# Reading a nanobody interface on a Chryseobacterium sorting-domain protein, position by position

The target is a secretion system C-terminal sorting domain-containing protein from Chryseobacterium, and the sequence here may be just one domain of it. The binder is a nanobody (VHH). Both chains are numbered sequentially from their first residue, so the nanobody numbers don't follow an antibody scheme. All structures and binding outcomes below are computed predictions, not laboratory measurements.

Target sequence: MKNLTTIFILLFLSLFSTSFTDHQNQWENEITECGLRMKFVKLRKTQEFEVPCKSQTKKFVIDYQLNNETVKLNFYNKSKKLIQSAELSGISKKEVSLDYSGSFVVQISSKGGTGSVVIRTN

Starting nanobody sequence: EVQLVESGGGLVQAGGSLRLSCAASGRTSSTNTMGWFRQAPGKERTFVARIELSDGSTYYADSVKGRFTISRDNAKNTVYLQMNSLKPEDTAIYYCAAVAPRGKWDFDIYWGQGTQVTVSS

Co-folded model of the target and the binder:
């Protein structure tokens, strides 16, 4: 059931975004061009997302609204080399620079973080 | 638009206490969270504490747990930060913030102008 729903959303990737909802784990995400939007409750499993990005920009903003549990983000290039990381808690908007242009992978992990994290360009 | 005015900052000796206040005005009806951040010289602004206006839930940075308490007036337009057992490391400009959701994935943060807290050894 989850796999069929995920495949269906991916088939509409040409419509500018891909989204996923997991009601049992209370997880939602949307993958956009150079962006990723996530909502979750009690995040304990590490998740990874490939984010397509044709832009030359290396500057991103992370918008986050979290409880007091730390949420970690790791950014990897396609060769799985770490290019940047961030630790997030509370509520803020934070600029981050990636020393890399092109598509990237975002890994997100926590010991029970709840809330939202949005990665976007300006 | 939400306007925030902080007060209560000052100079205090280590081990002392201060109480900060933040009064909100303007279009406060969409605001769902208020909180405090601080910025020490040469450092980024960091989270201190927040309170959810709907249910009163509170959250604290690890560095202030057990020493600081955030609370709100029943009139619901003022929040307070009680700061006890102050340390020189707490020296910073303290900013009040109010958060208003804007759609599913975004929000606006409104900031006060800040109030200086200086903790002498």
């Amino acid at each position: 059931m989850k796999n069929l729903t995920t495949i269906f959303i991916l088939l509409f990737l040409s419509l500018f975004s891909t989204s996923f909802t997991d009601h049992q784990n209370q997880w939602e995400n949307e993958i956009t061009e150079c962006g990723l939007r996530m909502k979750f409750v009690k995040l304990r499993k590490t998740q990874e997302f490939e984010v397509p990005c044709k832009s030359q920009t290396k500057k991103f903003v992370i918008d986050y609204q979290l409880n007091n549990e730390t949420v970690k983000l790791n950014f990897y290039n396609k060769s799985k080399k770490l290019i940047q990381s961030a630790e997030l808690s509370g509520i803020s908007k934070k600029e981050v620079s990636l020393d890399y242009s092109g598509s990237f992978v975002v890994q997100i992990s926590s010991k029970g973080g709840t809330g939202s994290v949005v990665i976007r360009t300006n | 638009e939400v306007q925030l005015v902080e007060s209560g900052g000052g100079l205090v000796q280590a081990g002392g206490s201060l109480r900060l206040s933040c009064a909100a005005s303007g279009r406060t009806s969409s605001t769902n969270t208020m909180g405090w951040f601080r910025q020490a010289p040469g450092k980024e602004r960091t989270f201190v504490a927040r309170i959810e206006l709907s249910d009163g839930s509170t959250y604290y940075a690890d560095s202030v747990k057990g020493r600081f308490t955030i609370s709100r007036d029943n009139a619901k337009n003022t929040v307070y930060l009680q700061m006890n057992s102050l340390k020189p490391e707490d020296t910073a400009i303290y900013y009040c913030a109010a958060v208003a959701p804007r759609g599913k994935w975004d929000f606006d943060i409104y900031w006060g102008q800040g109030t200086q807290v200086t903790v002498s050894s």

## The site and the starting contacts

The site is mostly strand surface with some loop around it. It mixes charged target residues (Glu28, Glu30, Arg37, Lys39, Asp63, Lys93, Lys94) with greasier ones (Met38, Leu66, Ile91, Val118). Asn67, Asn68, Glu69, Thr70 and Gly90 sit in loops.

In the starting model, CDR3 of the binder covers much of this. Trp105 lies over target residues Glu28, Arg37, Met38, Lys39 and Val118. Phe107 sits against Asp63, Tyr64, Gln65, Ile91 and Lys93, and its backbone hydrogen-bonds to Lys93. Lys104 pairs with Glu28 and Asp106 with Lys93, both as salt bridges. CDR1 and CDR2 of the binder reach the Ile91 and Asn67 side through Thr33, Arg50 and Tyr59.

Each step below is compared with the parent, meaning the best design so far.

## Position 50, in CDR2

The first step is R50N. In terms of binding, R50N is predicted to be an improvement over the parent. Arg50 hydrogen-bonds to the backbone of target Leu66 and rests on Ile91. Asn50 gives most of that up, keeping only light contact with Leu66, Gly90 and Ile91. Meanwhile the binder's Tyr59 gains contact with Glu69 and a hydrogen bond to the backbone of Thr70. A plausible reading is that the shorter, neutral side chain lets Tyr59 engage the loop more fully. R50N carries forward.

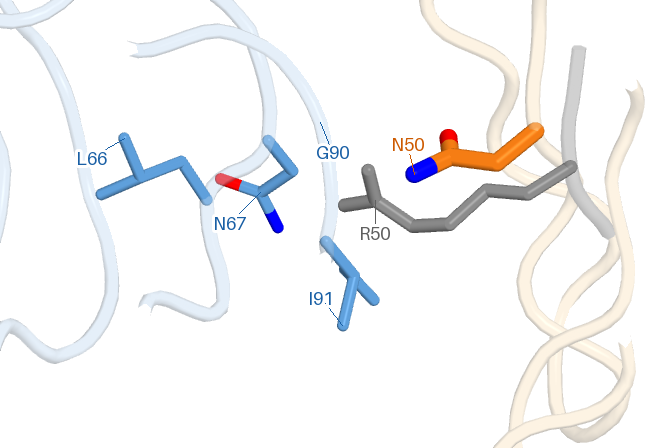
Close-up of R50N near target residues Leu66, Asn67, Gly90 and Ile91, with the old side chain in gray, the new one in orange and the target's residues in blue. Only one of the repeated predictions is pictured each time, with dashes for its possible hydrogen bonds; a bond that most other predictions lack is treated as absent in the text.

Next is N50I, at the same position. Put simply, N50I is predicted to make this binder stick to the target far less tightly. The model no longer settles on a binding arrangement, so there are no new contacts to read. Asn50 was only grazing the target, so lost contact explains little. What changes is polarity: Ile is greasy where Asn is polar, and that may be what this spot dislikes. The parent keeps Asn50.

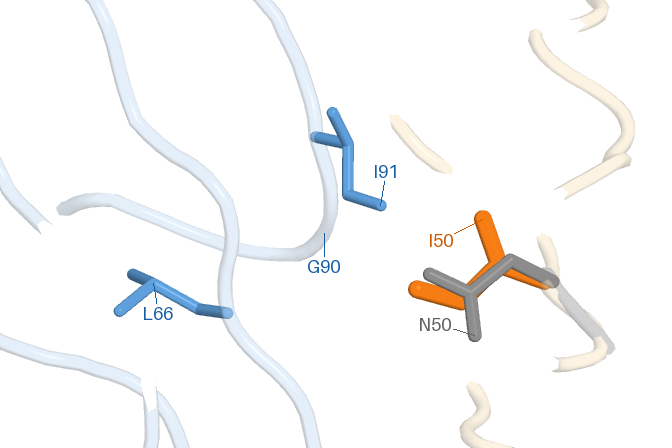
Close-up of N50I laid onto the earlier design's pose, with target residues Leu66, Gly90 and Ile91.

## Position 106, in CDR3

This step is D106F. When you put D106F into the binder, predicted affinity for the target falls. Asp106 has a salt bridge with target Lys93, although it also sits near Asp63, which carries the same charge. Phe106 turns up against Arg37 and Val118 instead, and Tyr59 loses its hydrogen bond to the Thr70 backbone. The likely reason is that the new greasy contact doesn't make up for the lost charge pair. Asp106 stays.

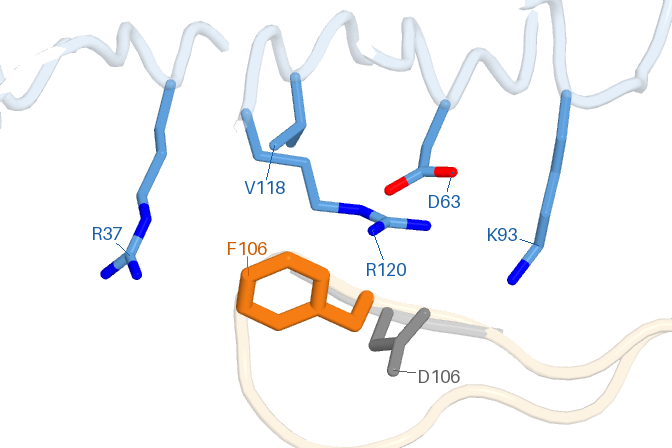
Close-up of D106F, with target residues Arg37, Asp63, Lys93, Val118 and Arg120.

## Position 59 and its neighbors in CDR1, CDR2 and CDR3

Now two mutations together, Y59G + V99Y. If Y59G + V99Y is made, the binder is expected to bind the target far worse. In the parent, Tyr59 touches target residues Asn67, Asn68, Glu69, Ser89 and Gly90, and its side chain hydrogen-bonds to the backbone of Glu69 and Thr70. Val99 sits on Ile91. With both changed, no reliable pose comes out. Gly has no side chain to cover that loop, which probably hurts, but Tyr99 is also much bulkier than Val, and this pair can't separate the two. Neither is kept.

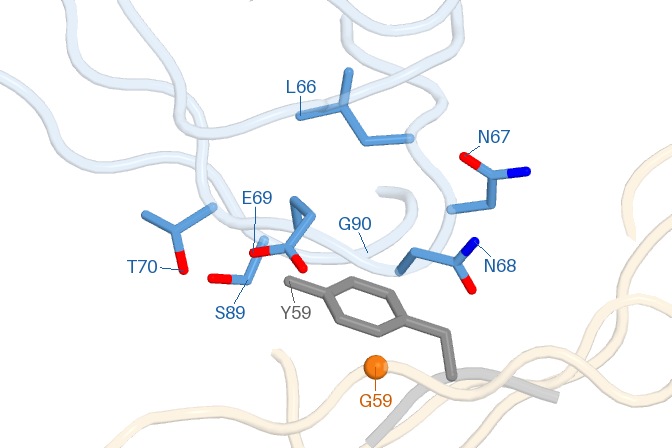
Close-up of Y59G, with target residues Leu66, Asn67, Asn68, Glu69, Thr70, Ser89 and Gly90.

The next pair is Y59G + V99I. So here's the deal with the Y59G + V99I variant: it is predicted to bind the target much worse. This time there are contacts to compare. Ile99 still rests on target Ile91, just as Val99 did, while Gly59 is left with a faint touch on Asn68. That points to the missing side chain at 59 as the likelier problem, though the mutations came together. The parent is unchanged.

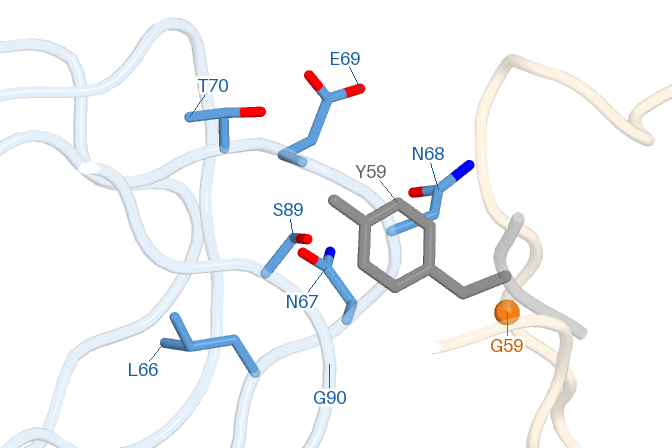
Close-up of Y59G from the pair with V99I, with target residues Leu66, Asn67, Asn68, Glu69, Thr70, Ser89 and Gly90.

Then comes N50V + Y59F. By the model's reckoning, the N50V + Y59F variant is a far weaker binder than the parent. The modeled pose is lost again. Val50 is another greasy replacement for Asn, and Phe59 is Tyr without its hydroxyl, so the side-chain hydrogen bonds to Glu69 and Thr70 have to go. Either change could be to blame here. Both are dropped.

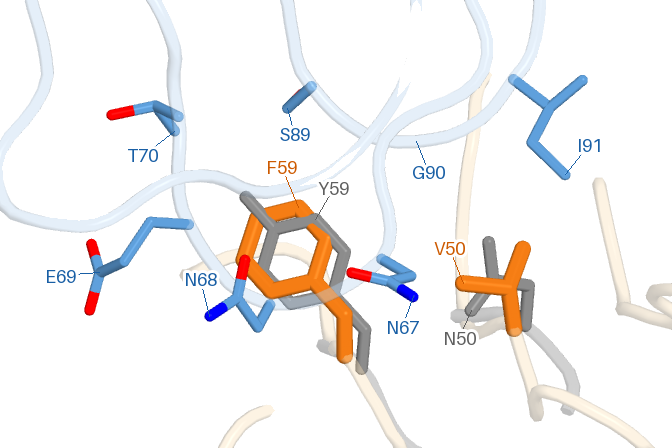
Close-up of N50V and Y59F, with target residues Asn67, Asn68, Glu69, Thr70, Ser89, Gly90 and Ile91.

Y59F returns in the next step with a different partner: T33F + Y59F. In terms of binding, T33F + Y59F is predicted to be an improvement over the parent. Phe59 gives up both hydrogen bonds yet keeps touching Asn67, Asn68, Glu69, Ser89 and Gly90. In CDR1, Thr33 only met Ile91, while Phe33 reaches both Ile91 and Asn67. The extra aromatic surface at 33 may well pay for the lost polar contacts, but the pair is scored as a unit. It also shows that Y59F can be tolerated, which shifts suspicion in the previous step toward N50V. Phe33 and Phe59 both carry forward.

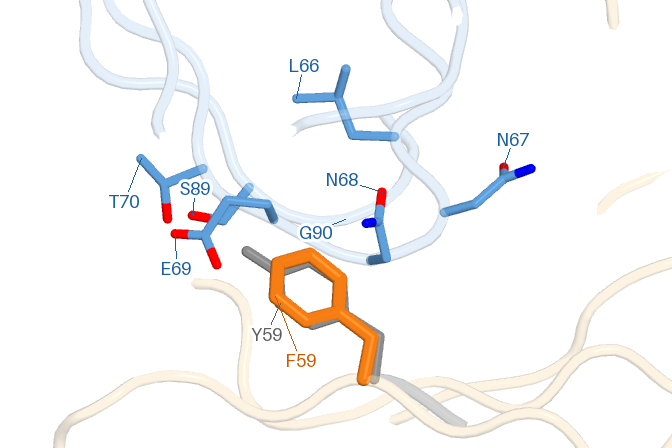
Close-up of Y59F, with target residues Leu66, Asn67, Asn68, Glu69, Thr70, Ser89 and Gly90.

## The aromatic residues of CDR3

This step is F33Y + F107Y. Put simply, F33Y + F107Y is predicted to make this binder stick to the target far less tightly. In the parent, Phe107 sits among Asp63, Tyr64, Gln65, Ile91, Ser92 and Lys93 of the target, and Phe33 touches Asn67 and Ile91. Each mutation keeps the ring and adds a hydroxyl, and the model loses its confident pose. An added polar group may be unwelcome at one or both places, but this pair alone can't say which. Both Phe residues stay.

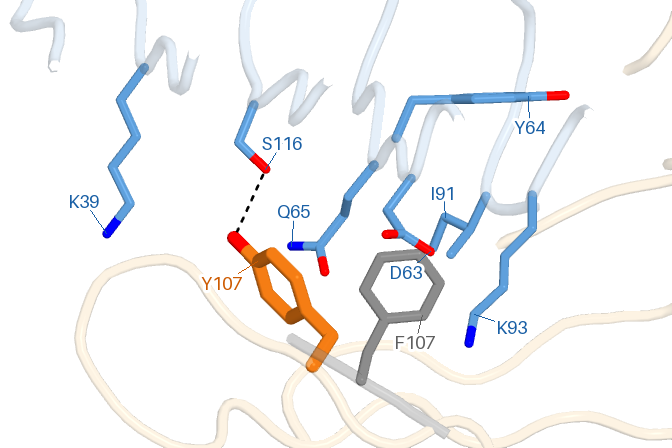
Close-up of F107Y, with target residues Lys39, Asp63, Tyr64, Gln65, Ile91, Lys93 and Ser116.

Next, F59S + W105F. When you put F59S + W105F into the binder, predicted affinity for the target drops sharply. Ser59 is small and polar where Phe59 covers the loop from Asn67 to Glu69 as well as Ser89 and Gly90. Phe105 is smaller than Trp105, which spreads over Glu30, Arg37, Met38, Lys39 and Val118. Both mutations shrink an aromatic side chain, so lost surface is a fair guess, with the blame unassigned. The parent stands.

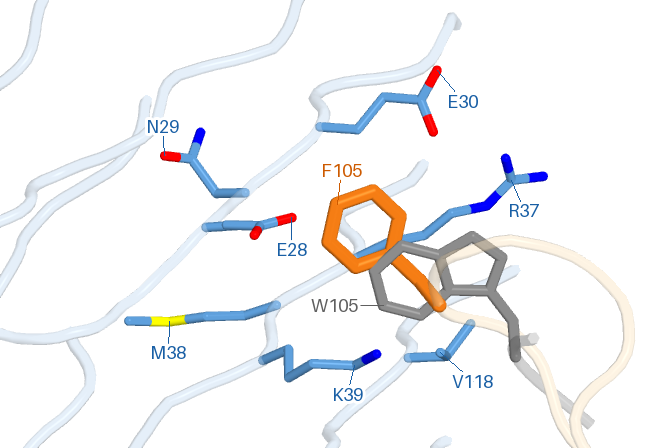
Close-up of W105F, with target residues Glu28, Asn29, Glu30, Arg37, Met38, Lys39 and Val118.

## Positions 31 and 102, at the edge

Here the step is T31I + R102L, in CDR1 and CDR3. If T31I + R102L is made, the binder is expected to bind the target better. Residue 31 has no steady contact with the target before or after. Arg102 sits close to target Lys93, positive next to positive, and Leu102 removes that clash of charge without making a steady contact of its own. Elsewhere, the binder's Glu44 gains a salt bridge with Lys94, and Phe59 now also touches Leu66. Relief of the like-charge repulsion is the simplest explanation, but Ile31 could contribute too. Both mutations carry forward.

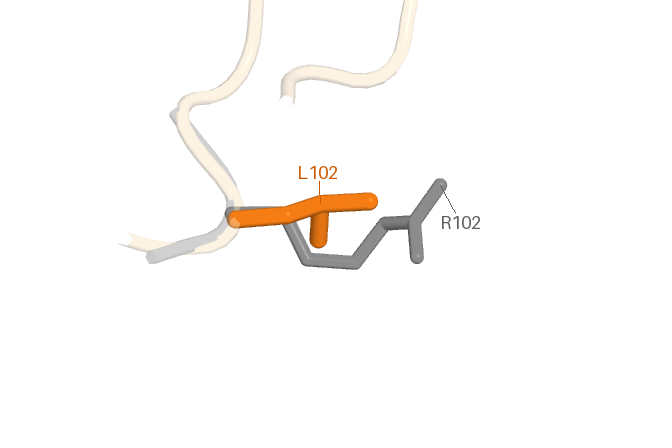
Close-up of R102L, where no target residue is close enough to be drawn.

## CDR2 and CDR3 together

The next pair is F59L + F107M. So here's the deal with the F59L + F107M variant: it is predicted to bind the target much worse. Leu and Met are both greasy, but neither has an aromatic ring. The model finds no dependable pose, so the likely lesson is that greasiness alone doesn't replace the flat rings, at one of these positions if not both. Phe59 and Phe107 remain.

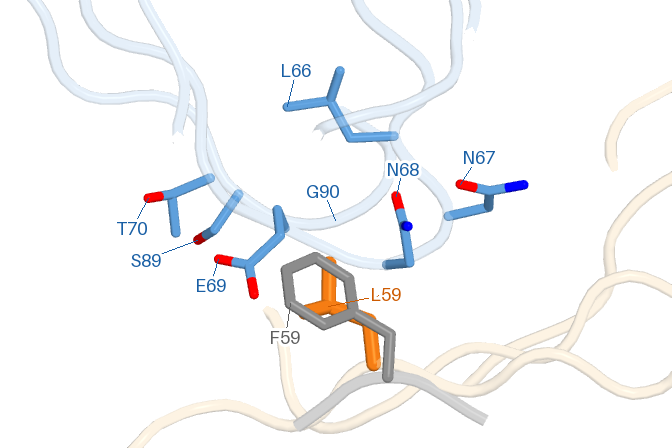
Close-up of F59L, with target residues Leu66, Asn67, Asn68, Glu69, Thr70, Ser89 and Gly90.

Now V99I + I109N, both in CDR3. By the model's reckoning, the V99I + I109N variant is a far weaker binder than the parent. Val99 sits on target Ile91, and Ile109 sits on Ser92. Ile99 is a slightly larger greasy residue, whereas Asn109 swaps a greasy side chain for a polar one. The second is the bigger chemical change and so the likelier culprit, but the pose is lost and nothing isolates it. Val99 and Ile109 stay.

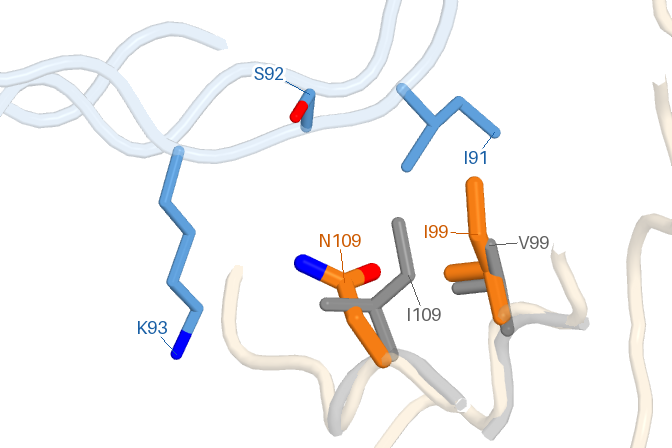
Close-up of V99I and I109N laid onto the earlier design's pose, with target residues Ile91, Ser92 and Lys93.

The following step is S29D + N50R. In terms of binding, S29D + N50R is predicted to be a large step backward from the parent. Ser29 in CDR1 has no steady target contact, so the contacts don't explain what Asp29 does. Arg50 brings back the long, charged side chain of the starting design, which already modeled less well than Asn50 there. That makes Arg50 a reasonable suspect, not a proven one. Neither is kept.

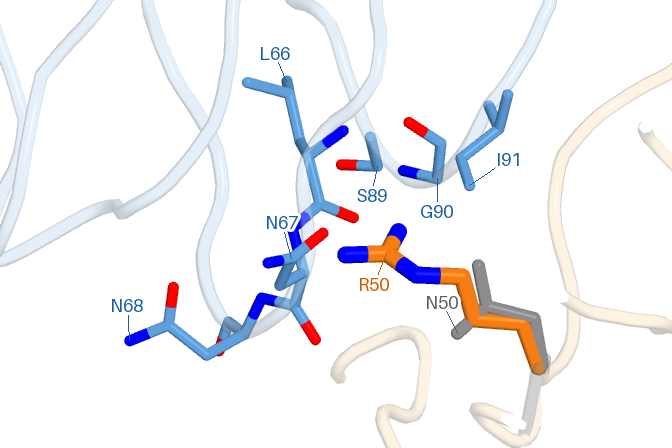
Close-up of N50R laid onto the earlier design's pose, with target residues Leu66, Asn67, Asn68, Ser89, Gly90 and Ile91.

Next is F107Y by itself. Put simply, F107Y is predicted to make this binder stick to the target far less tightly. The change amounts to one hydroxyl on a ring that touches Asp63, Tyr64, Gln65, Ile91, Ser92 and Lys93, and the confident pose disappears. The added polarity or size probably doesn't suit this snug spot. It also means F107Y could account for the earlier loss with F33Y, leaving Tyr33 unjudged. Phe107 stays.

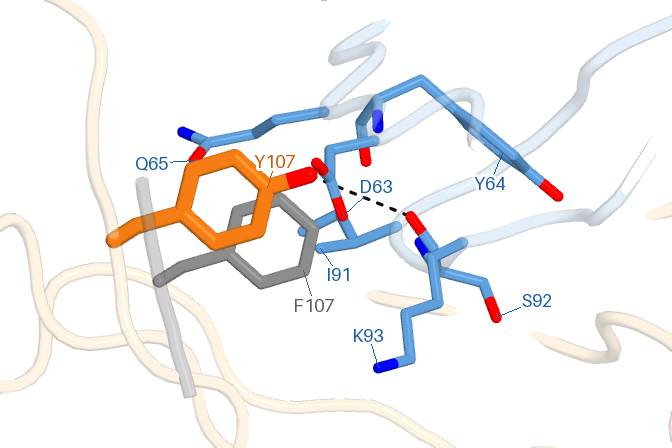
Close-up of F107Y as a single mutation, with target residues Asp63, Tyr64, Gln65, Ile91, Ser92 and Lys93.

Then N50P + F59I, both in CDR2. When you put N50P + F59I into the binder, predicted affinity for the target falls a long way. Pro50 is rigid and lacks Asn's polar side chain, and Ile59 is greasy but not aromatic. Either could upset the loop's fit, and with no reliable pose the two can't be told apart. The parent keeps Asn50 and Phe59.

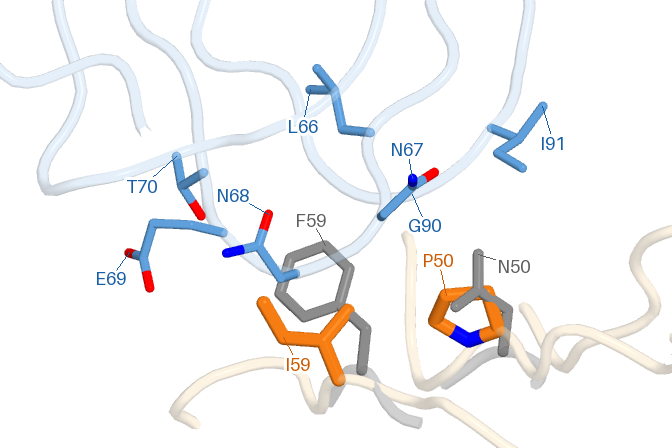
Close-up of N50P and F59I laid onto the earlier design's pose, with target residues Leu66, Asn67, Asn68, Glu69, Thr70, Gly90 and Ile91.

The next pair is F59L + F107G. If F59L + F107G is made, the binder is expected to bind the target far worse. Gly107 removes the whole side chain that sits between Asp63 and Lys93, and Leu59 again lacks a ring. Losing the Phe107 side chain is probably the heavier blow, though F59L is never tested alone. Both are dropped.

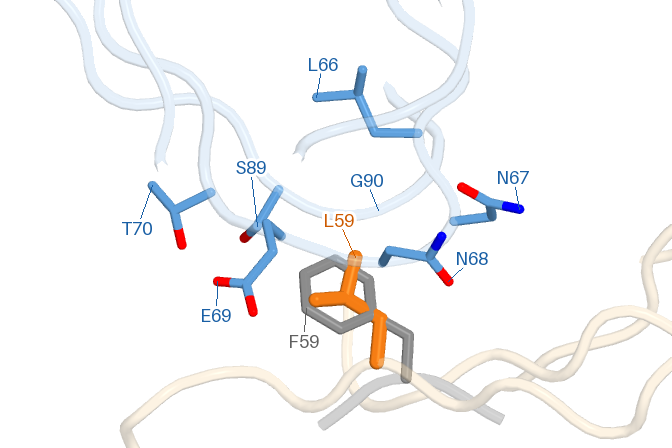
Close-up of F59L from the pair with F107G, with target residues Leu66, Asn67, Asn68, Glu69, Thr70, Ser89 and Gly90.

This step is W105Y alone. So here's the deal with the W105Y variant: it is predicted to bind the target much worse. Tyr is still aromatic, but it is smaller than Trp and carries a hydroxyl. Trp105 covers Glu30, Arg37, Met38, Lys39 and Val118, and the smaller ring likely can't cover as much. Trp105 stays.

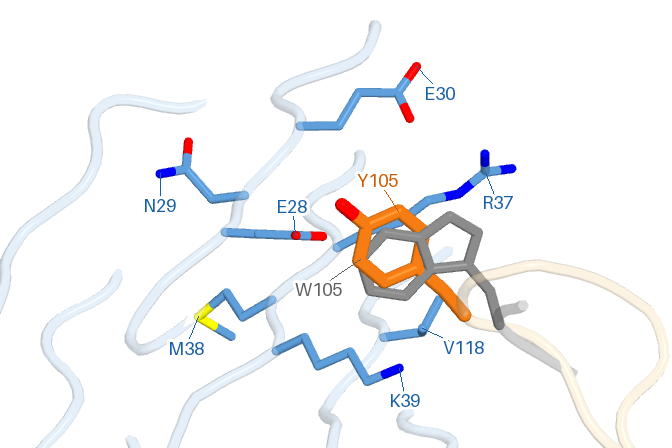
Close-up of W105Y, with target residues Glu28, Asn29, Glu30, Arg37, Met38, Lys39 and Val118.

## The final design

The best design overall is the one from the T31I + R102L step. It carries T31I, T33F, R50N, Y59F and R102L, and it is predicted to bind far better than the starting nanobody, with a confidently modeled interface.

Final nanobody sequence: EVQLVESGGGLVQAGGSLRLSCAASGRTSSINFMGWFRQAPGKERTFVANIELSDGSTFYADSVKGRFTISRDNAKNTVYLQMNSLKPEDTAIYYCAAVAPLGKWDFDIYWGQGTQVTVSS

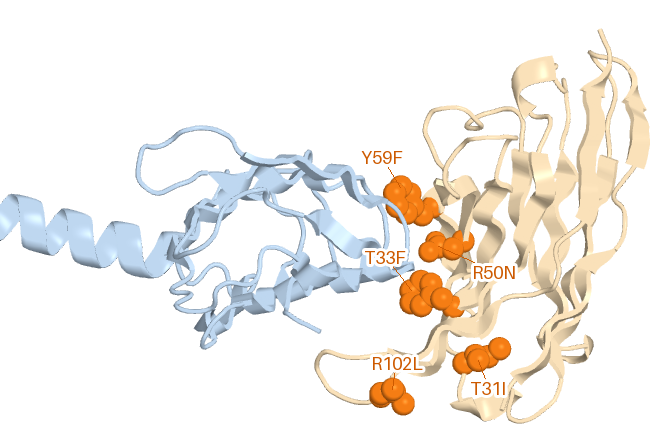
The whole final complex, with the target in pale blue, the binder in pale orange and the side chains that differ from the start as orange spheres.

## What this target wants from a binder

The predictions favor a CDR3 anchored by two large aromatics. Position 105 wants Trp: Tyr fails there alone, and Phe fails in a pair. Position 107 wants Phe, since even the closely related Tyr fails alone, and Met and Gly both appear in failed pairs. Between the surrounding charges, keep Asp106 for target Lys93 and Lys104 for target Glu28. Only the first of those was tested, and Phe was worse there.

In CDR2, position 59 favors an aromatic that covers the Asn67 to Glu69 loop and Gly90. Tyr and Phe both work, while Gly, Ser, Leu and Ile all sit in failed pairs. Position 50 favors Asn: Arg is weaker, Ile fails alone, and Val and Pro fail in company. A small, polar, uncharged side chain seems to be the safe choice.

In CDR1, Phe33 looks useful against Ile91, though it was gained together with Y59F. Val99 and Ile109 are best left as they are, since no replacement succeeded, but none was tested alone. Finally, avoid placing positive charge near target Lys93. Replacing Arg102 with Leu fits that advice, with the caveat that T31I came along with it.